Target, a DUF4325 domain-containing protein from Bacteroidota: MTKLDNAVVEAKIIKAVDEIKNKLKIDAVVVNIEFCPGKFISSQILVTLMGRIADSLEVNIPENCYIFHDKKTLKQLTIKEAAQKLIKEAQNEK

Starting nanobody: QVQLQESGGGLVQAGGSLRLSCAASRSISSLILTNWYRQPPGMQRELVATIFAGGVISYADSVKGRFTISRDRARNTVYLQMNSLKPEDTGVYYCNAFDFNPEDFSVTEYWGQGTQVTVSS

Here is the predicted structure of the unmutated complex.
Amino acid sequence: MTKLDNAVVEAKIIKAVDEIKNKLKIDAVVVNIEFCPGKFISSQILVTLMGRIADSLEVNIPENCYIFHDKKTLKQLTIKEAAQKLIKEAQNEK
Amino acid sequence: QVQLQESGGGLVQAGGSLRLSCAASRSISSLILTNWYRQPPGMQRELVATIFAGGVISYADSVKGRFTISRDRARNTVYLQMNSLKPEDTGVYYCNAFDFNPEDFSVTEYWGQGTQVTVSS
Repeated sequence: MTKLDNAVVEAKIIKAVDEIKNKLKIDAVVVNIEFCPGKFISSQILVTLMGRIADSLEVNIPENCYIFHDKKTLKQLTIKEAAQKLIKEAQNEK
Repeated sequence: QVQLQESGGGLVQAGGSLRLSCAASRSISSLILTNWYRQPPGMQRELVATIFAGGVISYADSVKGRFTISRDRARNTVYLQMNSLKPEDTGVYYCNAFDFNPEDFSVTEYWGQGTQVTVSS
């Protein structure tokens, strides 16, 4: 089982979010590790992206885990923070 | 399928106000983003304001501080409140939105018919 690397997870999240941005023809934003997807994209779409990201990393994310928002601080997370949360919460593919 | 219908345009004197409405045939909470564009006489259509599904709002520099975009999820309507209107604000105003299908990851763009705004000196 491959250990999840921050840079690899960040790149996967960036790629998924950037694909949606391009389909939306949004030119005004840059999708980098400081970008907050939840400020721009609905949670229903981001949950769909989260599943896609988990599949590409060959991990499972618990059903109650949403990596783009912090319940405690009520903060929309940056991609860097979302990657850290994913790594913390991810489970090996069964 | 989404249908967008603008209303609220008309003739107003400089310094006046208008409120445009864009009614969607389906919940605007499911739309990725909603834009207002305008087309001044003899010019190309230009972006005026955007409200993203996540709540971020953006304005063209020419309208900042005078125009306010907002939404009413219960009525499936996005508004453009236009204050301190100037003759250069004259044009056809269009509502534009994007819808996302999670089953096939497709994105569809929708446009309203447009509503005329005329600001007299």

The site comprises the target's helical residues I20, K23, L24, G38, K39, F40, Q44, I45, T48, L49 and R52, with loop residues K25, I26, V29, I41 and S42. Numbering is sequential along each chain, without an antibody scheme, and swap positions always refer to the nanobody. All structures and binding outcomes here are predictions, with no measurements behind them. The starting nanobody, which has no reliably modelled placement on the target, is the first working design.

## Variant 1

The swaps are G to L at position 55 (CDR2) and F to R at 105 (CDR3). The working design is predicted to bind better than this variant. One swap restricts a flexible backbone and the other replaces a ring with a charge, but neither design docks reliably enough to assign a cause.

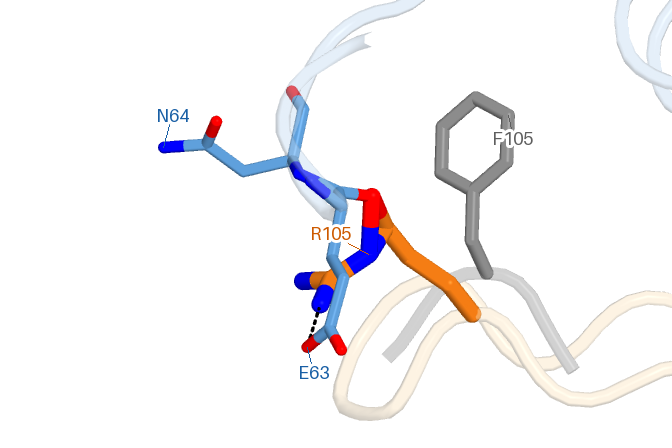
F to R at 105 near target E63 and N64, with the old binder overlaid on the new pose (old side chain gray, new orange, target blue). In every panel, a dashed line is a polar contact in that particular model; the text goes by what most predictions agree on, which may be fewer bonds.

## Variant 2

Swapping V to A at position 56 in CDR2 makes the predicted interaction weaker. Alanine offers less nonpolar surface, although the placement remains too uncertain to identify a lost contact.

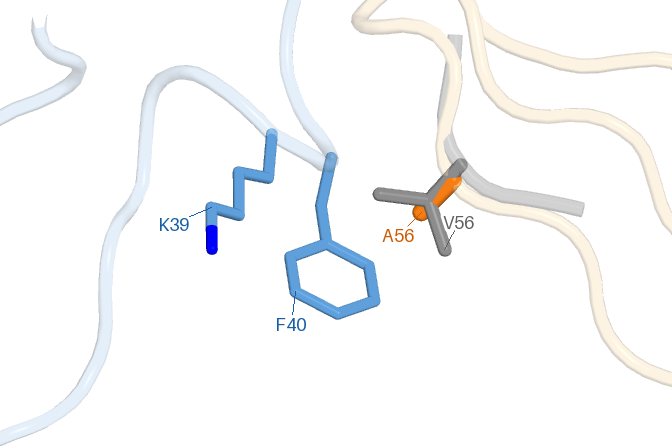
V to A at 56, with target K39 and F40.

## Variant 3

After F to I at position 52 (CDR2) and E to S at 109 (CDR3), the predicted affinity is lower. A ring and a negative charge disappear together, and no dependable contacts distinguish their effects.

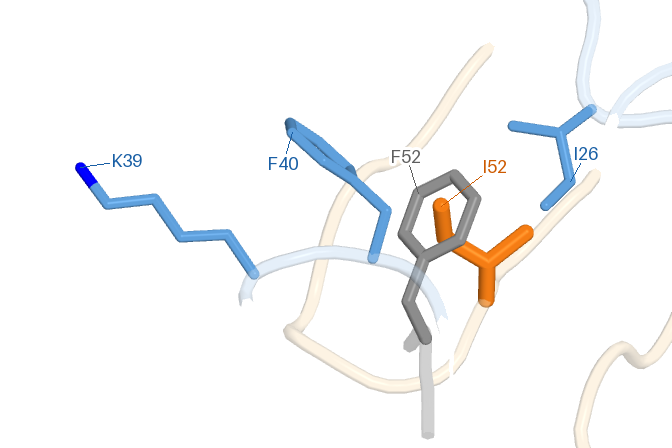
F to I at 52, with target I26, K39 and F40.

## Variant 4

With G to W at position 55, the modelled complex weakens. Docking is still unsettled. Both bulky replacements tried here appear in poorer variants, so this CDR2 position may have little room or need glycine's flexibility.

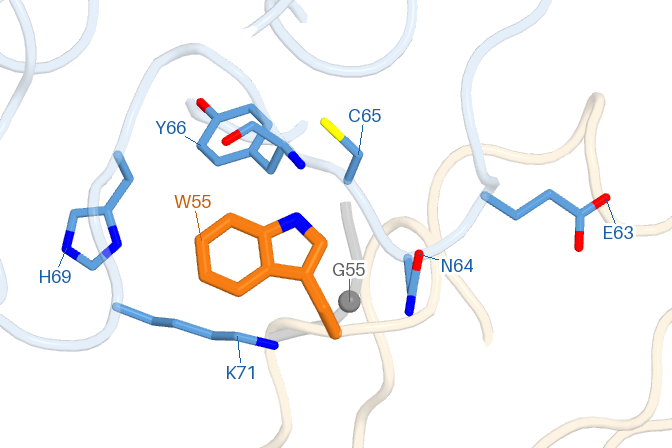
G to W at 55 near target Y66, H69 and K71, with the old binder overlaid on the new pose.

## Variant 5

This variant combines L to I at position 33 (CDR1) with F to L at 52. The working design is the better predicted binder of the two. Both swaps preserve nonpolar character while changing shape, and no trustworthy interface emerges to explain the loss.

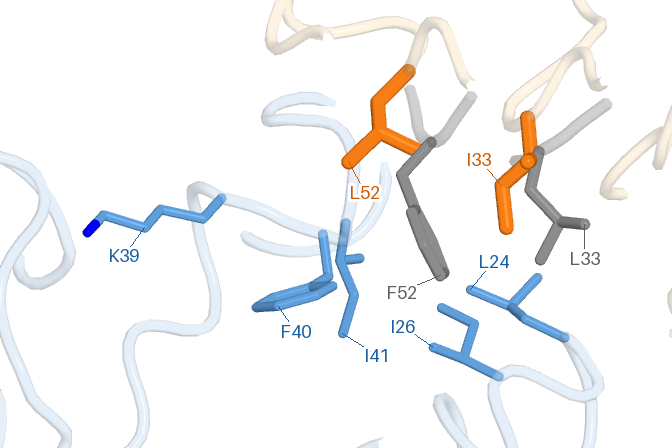
L to I at 33 and F to L at 52, with target L24, I26 and F40.

## Variant 6

Alone, F to L at position 52 makes the predicted interaction weaker. The placement stays uncertain, but the isolated swap suggests that a ring suits this position better than a smaller aliphatic chain.

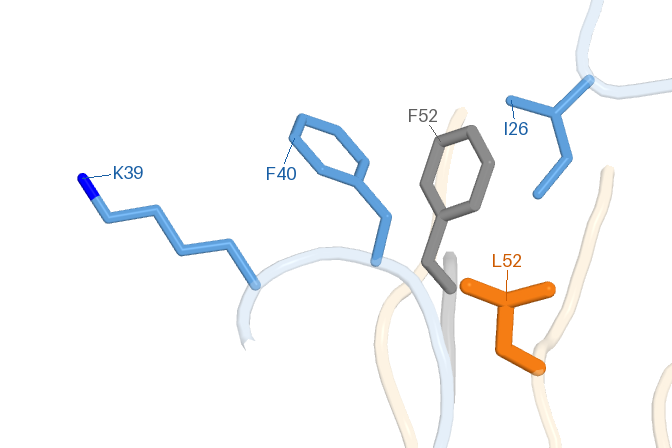
F to L at 52, with target I26, K39 and F40.

## Variant 7

After V to N at position 107 in CDR3, the computed affinity is lower. A polar amide replaces a nonpolar branch, with no reliable contacts to show why that hurts.

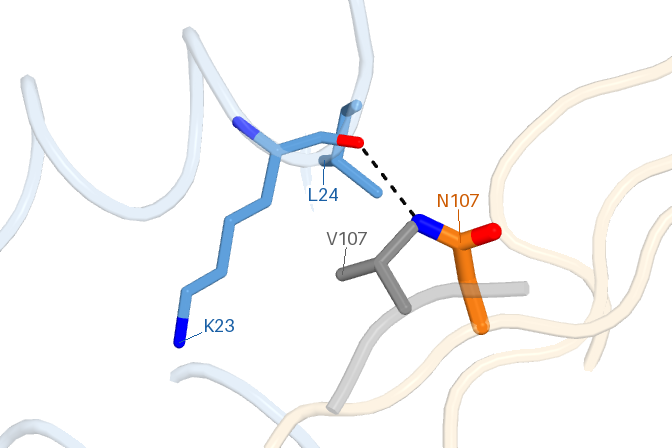
V to N at 107, with target K23 and L24.

## Variant 8

With L to F at position 31 (CDR1) and F to Y at 52, the modelled complex strengthens. The nanobody now adopts a credible placement, with Y52 resting against target F40, while F31 finds no consistent partner. This points to the tyrosine, though the swaps are not tested separately. Both carry forward into the working design.

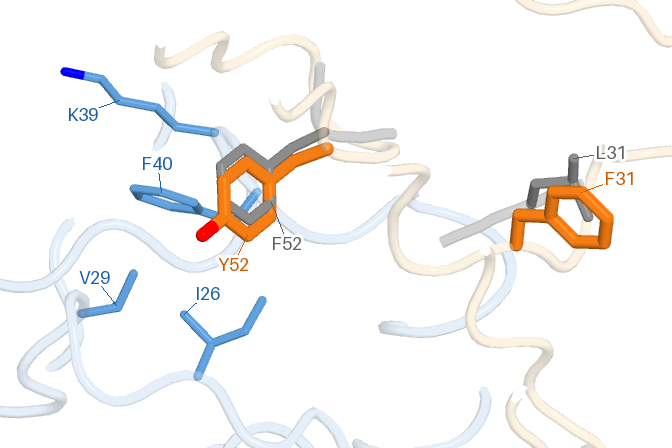
L to F at 31 and F to Y at 52, with target I26, V29 and F40.

## Variant 9

The swaps are G to S at position 54 and V to F at 56, both in CDR2. The working design is by far the better predicted binder. In it, G54 and V56 form backbone hydrogen bonds with target F40 and K39, respectively, and V56 leans on both residues. The variant loses its defined placement, perhaps because larger side chains disturb this close backbone pairing.

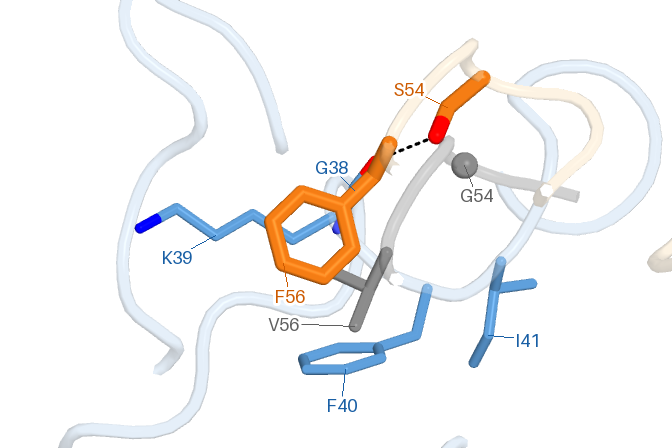
G to S at 54 and V to F at 56, with target G38, K39 and F40.

## Variant 10

Swapping A to S at position 53 in CDR2 makes the predicted interaction much stronger. Serine keeps alanine's backbone hydrogen bond with target F40 and its contact with S42, gives up contact with I41, and adds a hydrogen bond to the S42 backbone. A small hydroxyl group probably suits this spot because it reaches a polar partner without crowding the paired backbones. S53 joins the working design.

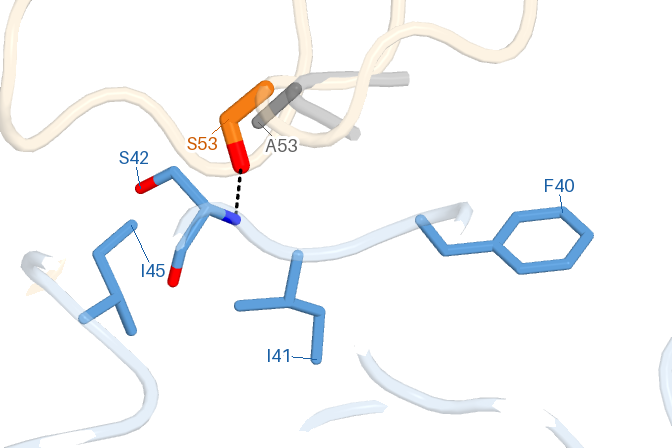
A to S at 53, with target F40, I41 and S42.

## Variant 11

After S to N at position 29 (CDR1) and Y to W at 52, the predicted affinity is higher. S29 only grazes target S42, Q44 and I45, whereas N29 settles against Q44. Y52 contacts target I26 and F40, while W52 trades I26 for L24, V29 and I41 and keeps F40. Nanobody I32 also gains target I20. The larger ring plausibly fills this hydrophobic patch better, although either swap may contribute. Both are kept.

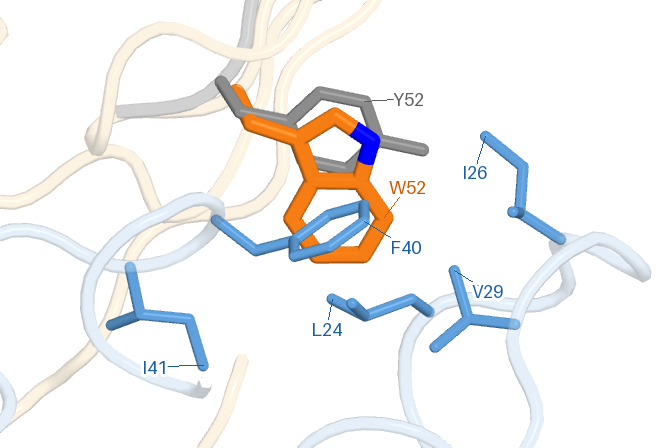
Y to W at 52, with target L24, V29, F40 and I41.

## Variant 12

With N to D at position 29 and F to L at 31, the modelled complex is about as stable as before. D29 exchanges the contact with target Q44 for a backbone hydrogen bond to S42. Either residue at 31 merely brushes target I45, suggesting that its ring adds little. Neither swap is kept.

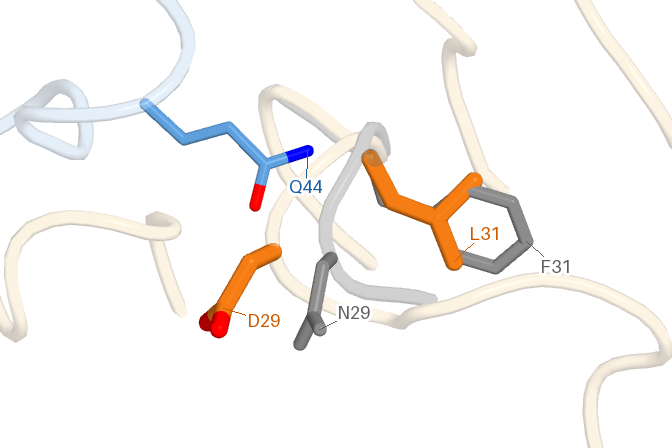
N to D at 29 and F to L at 31, with target Q44.

## Variant 13

This variant carries F to Y at position 105. Neither it nor the working design is the clearly better predicted binder. Tyrosine retains the backbone hydrogen bond to target K23 and the contacts with T48 and R52. It loses target L49, which nanobody F100 picks up, possibly in compensation. F105 stays.

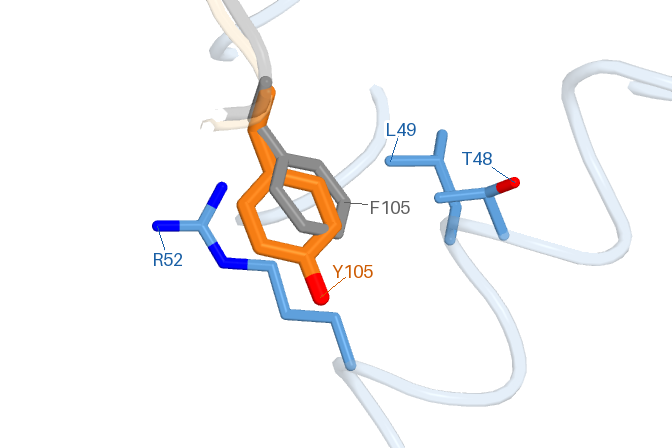
F to Y at 105, with target T48, L49 and R52.

## Variant 14

Combining F to L at position 31 with F to Y at 105 makes the predicted interaction neither appreciably stronger nor weaker. Position 31 still only skims target I45, and Y105 again loses L49 while holding K23, T48 and R52. Both swaps appear tolerated, but the working design is unchanged.

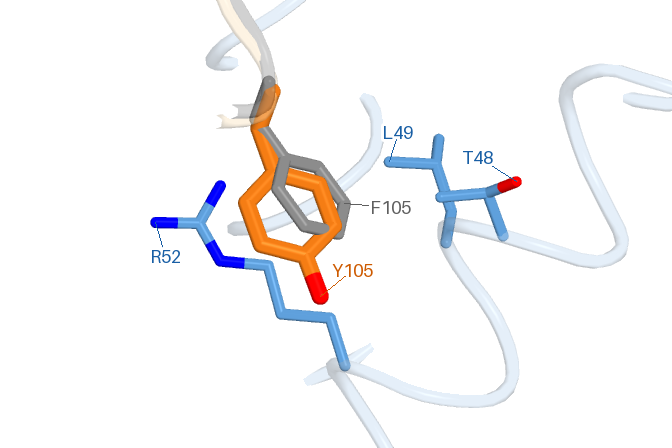
F to Y at 105, with target T48, L49 and R52.

## Variant 15

After L to I at position 33 and F to P at 98 (CDR3), the computed affinity is much lower. L33 lies against target L24 and I26, whereas I33 hardly reaches I26 and loses L24. P98 still contacts L24, but nanobody W52 shifts from L24 to I26, and F100 loses target I45 and T48. New contacts from N29 to target S42 and from I32 to I45 evidently do not compensate. Proline may reshape CDR3, and isoleucine may fit the patch poorly. Both are discarded.

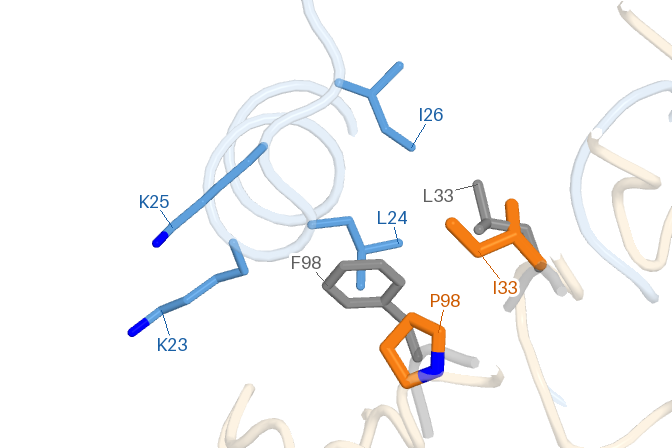
L to I at 33 and F to P at 98, with target L24 and I26.

## Variant 16

With L to V at position 33 and W to L at 52, the modelled complex weakens sharply. V33 keeps target L24 but loses I26, and L52 keeps F40 but loses L24, V29 and I41. Although nanobody I32 gains target I45, the smaller side chains probably leave the hydrophobic patch underfilled. L33 and W52 remain.

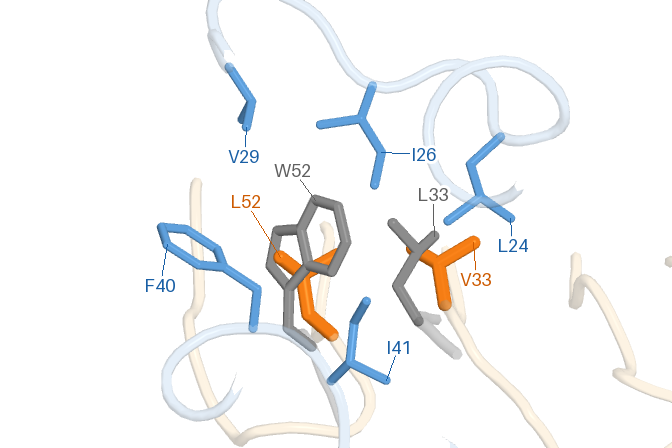
L to V at 33 and W to L at 52, with target L24, I26, V29, F40 and I41.

## Variant 17

The swaps are I to W at position 32 (CDR1) and G to W at 55. The working design is predicted to bind far better. Its I32 nestles against target I20 and L24, and G55 lightly touches K39 and F40. With the tryptophans, the placement becomes unreliable. Crowding at either position is plausible, and W55 alone is also unfavorable in variant 4.

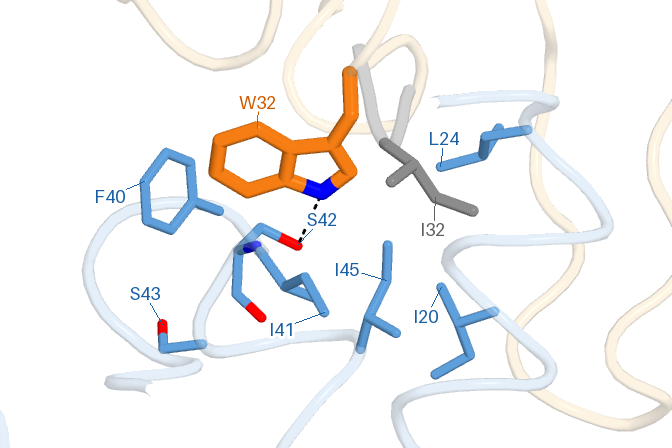
I to W at 32, with target I20, L24, F40 and I45.

## Variant 18

Swapping S to G at position 30 (CDR1) and V to Q at 56 leaves the predicted interaction essentially unchanged. Position 30 is only marginally in contact with target I45 either way. Q56 loses side-chain contact with target K39 but keeps the backbone hydrogen bond to it and still rests on F40, which may be enough. Neither swap is adopted.

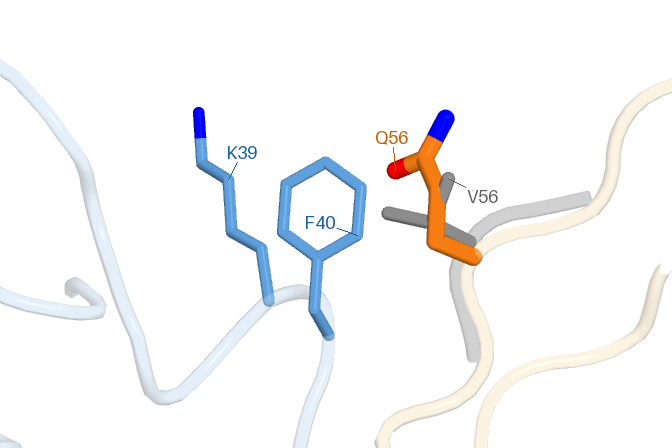
V to Q at 56, with target K39 and F40.

## Final design and target preferences

The best design is variant 11, which differs from the start by N29, F31, W52 and S53. It has a confidently modelled interface and is predicted to bind far better than the starting nanobody.

Final sequence: QVQLQESGGGLVQAGGSLRLSCAASRSINSFILTNWYRQPPGMQRELVATIWSGGVISYADSVKGRFTISRDRARNTVYLQMNSLKPEDTGVYYCNAFDFNPEDFSVTEYWGQGTQVTVSS

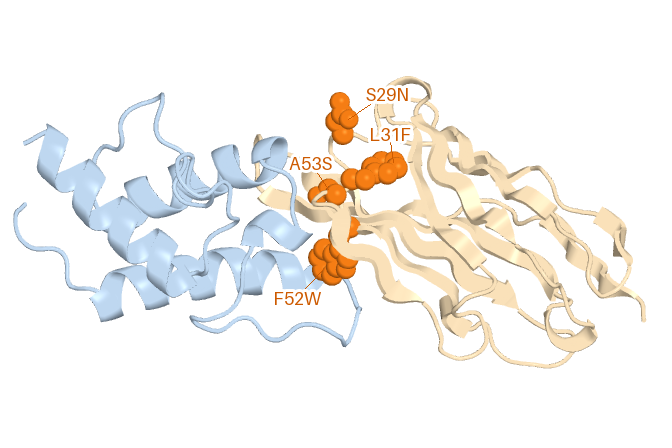
The final complex, with the target pale blue, the nanobody pale orange and side chains differing from the start as orange spheres.

The predictions favor a binder that covers the target's hydrophobic patch at I20, L24, I26, V29, F40 and I41, using a large aromatic at position 52 supported by I32, L33 and F98. Beside it, CDR2 positions 53, 54 and 56 pair with the backbone of target K39 and F40. Serine at 53 adds a hydrogen bond to target S42 and gives the clearest gain from a single swap.

In CDR3, F100, P102 and F or Y at 105 together cover the target's helical surface around I45, T48 and R52. Nanobody V107 lies against target K23, and E109 forms a salt bridge with K25. Positions 29 to 31 appear more permissive.

The predictions disfavor smaller aliphatic residues at 52, tryptophan at 55, alanine at 56 and asparagine at 107. On evidence from paired swaps only, they also caution against β-branched residues at 33, tryptophan at 32, proline at 98 and enlarging 54 and 56 together.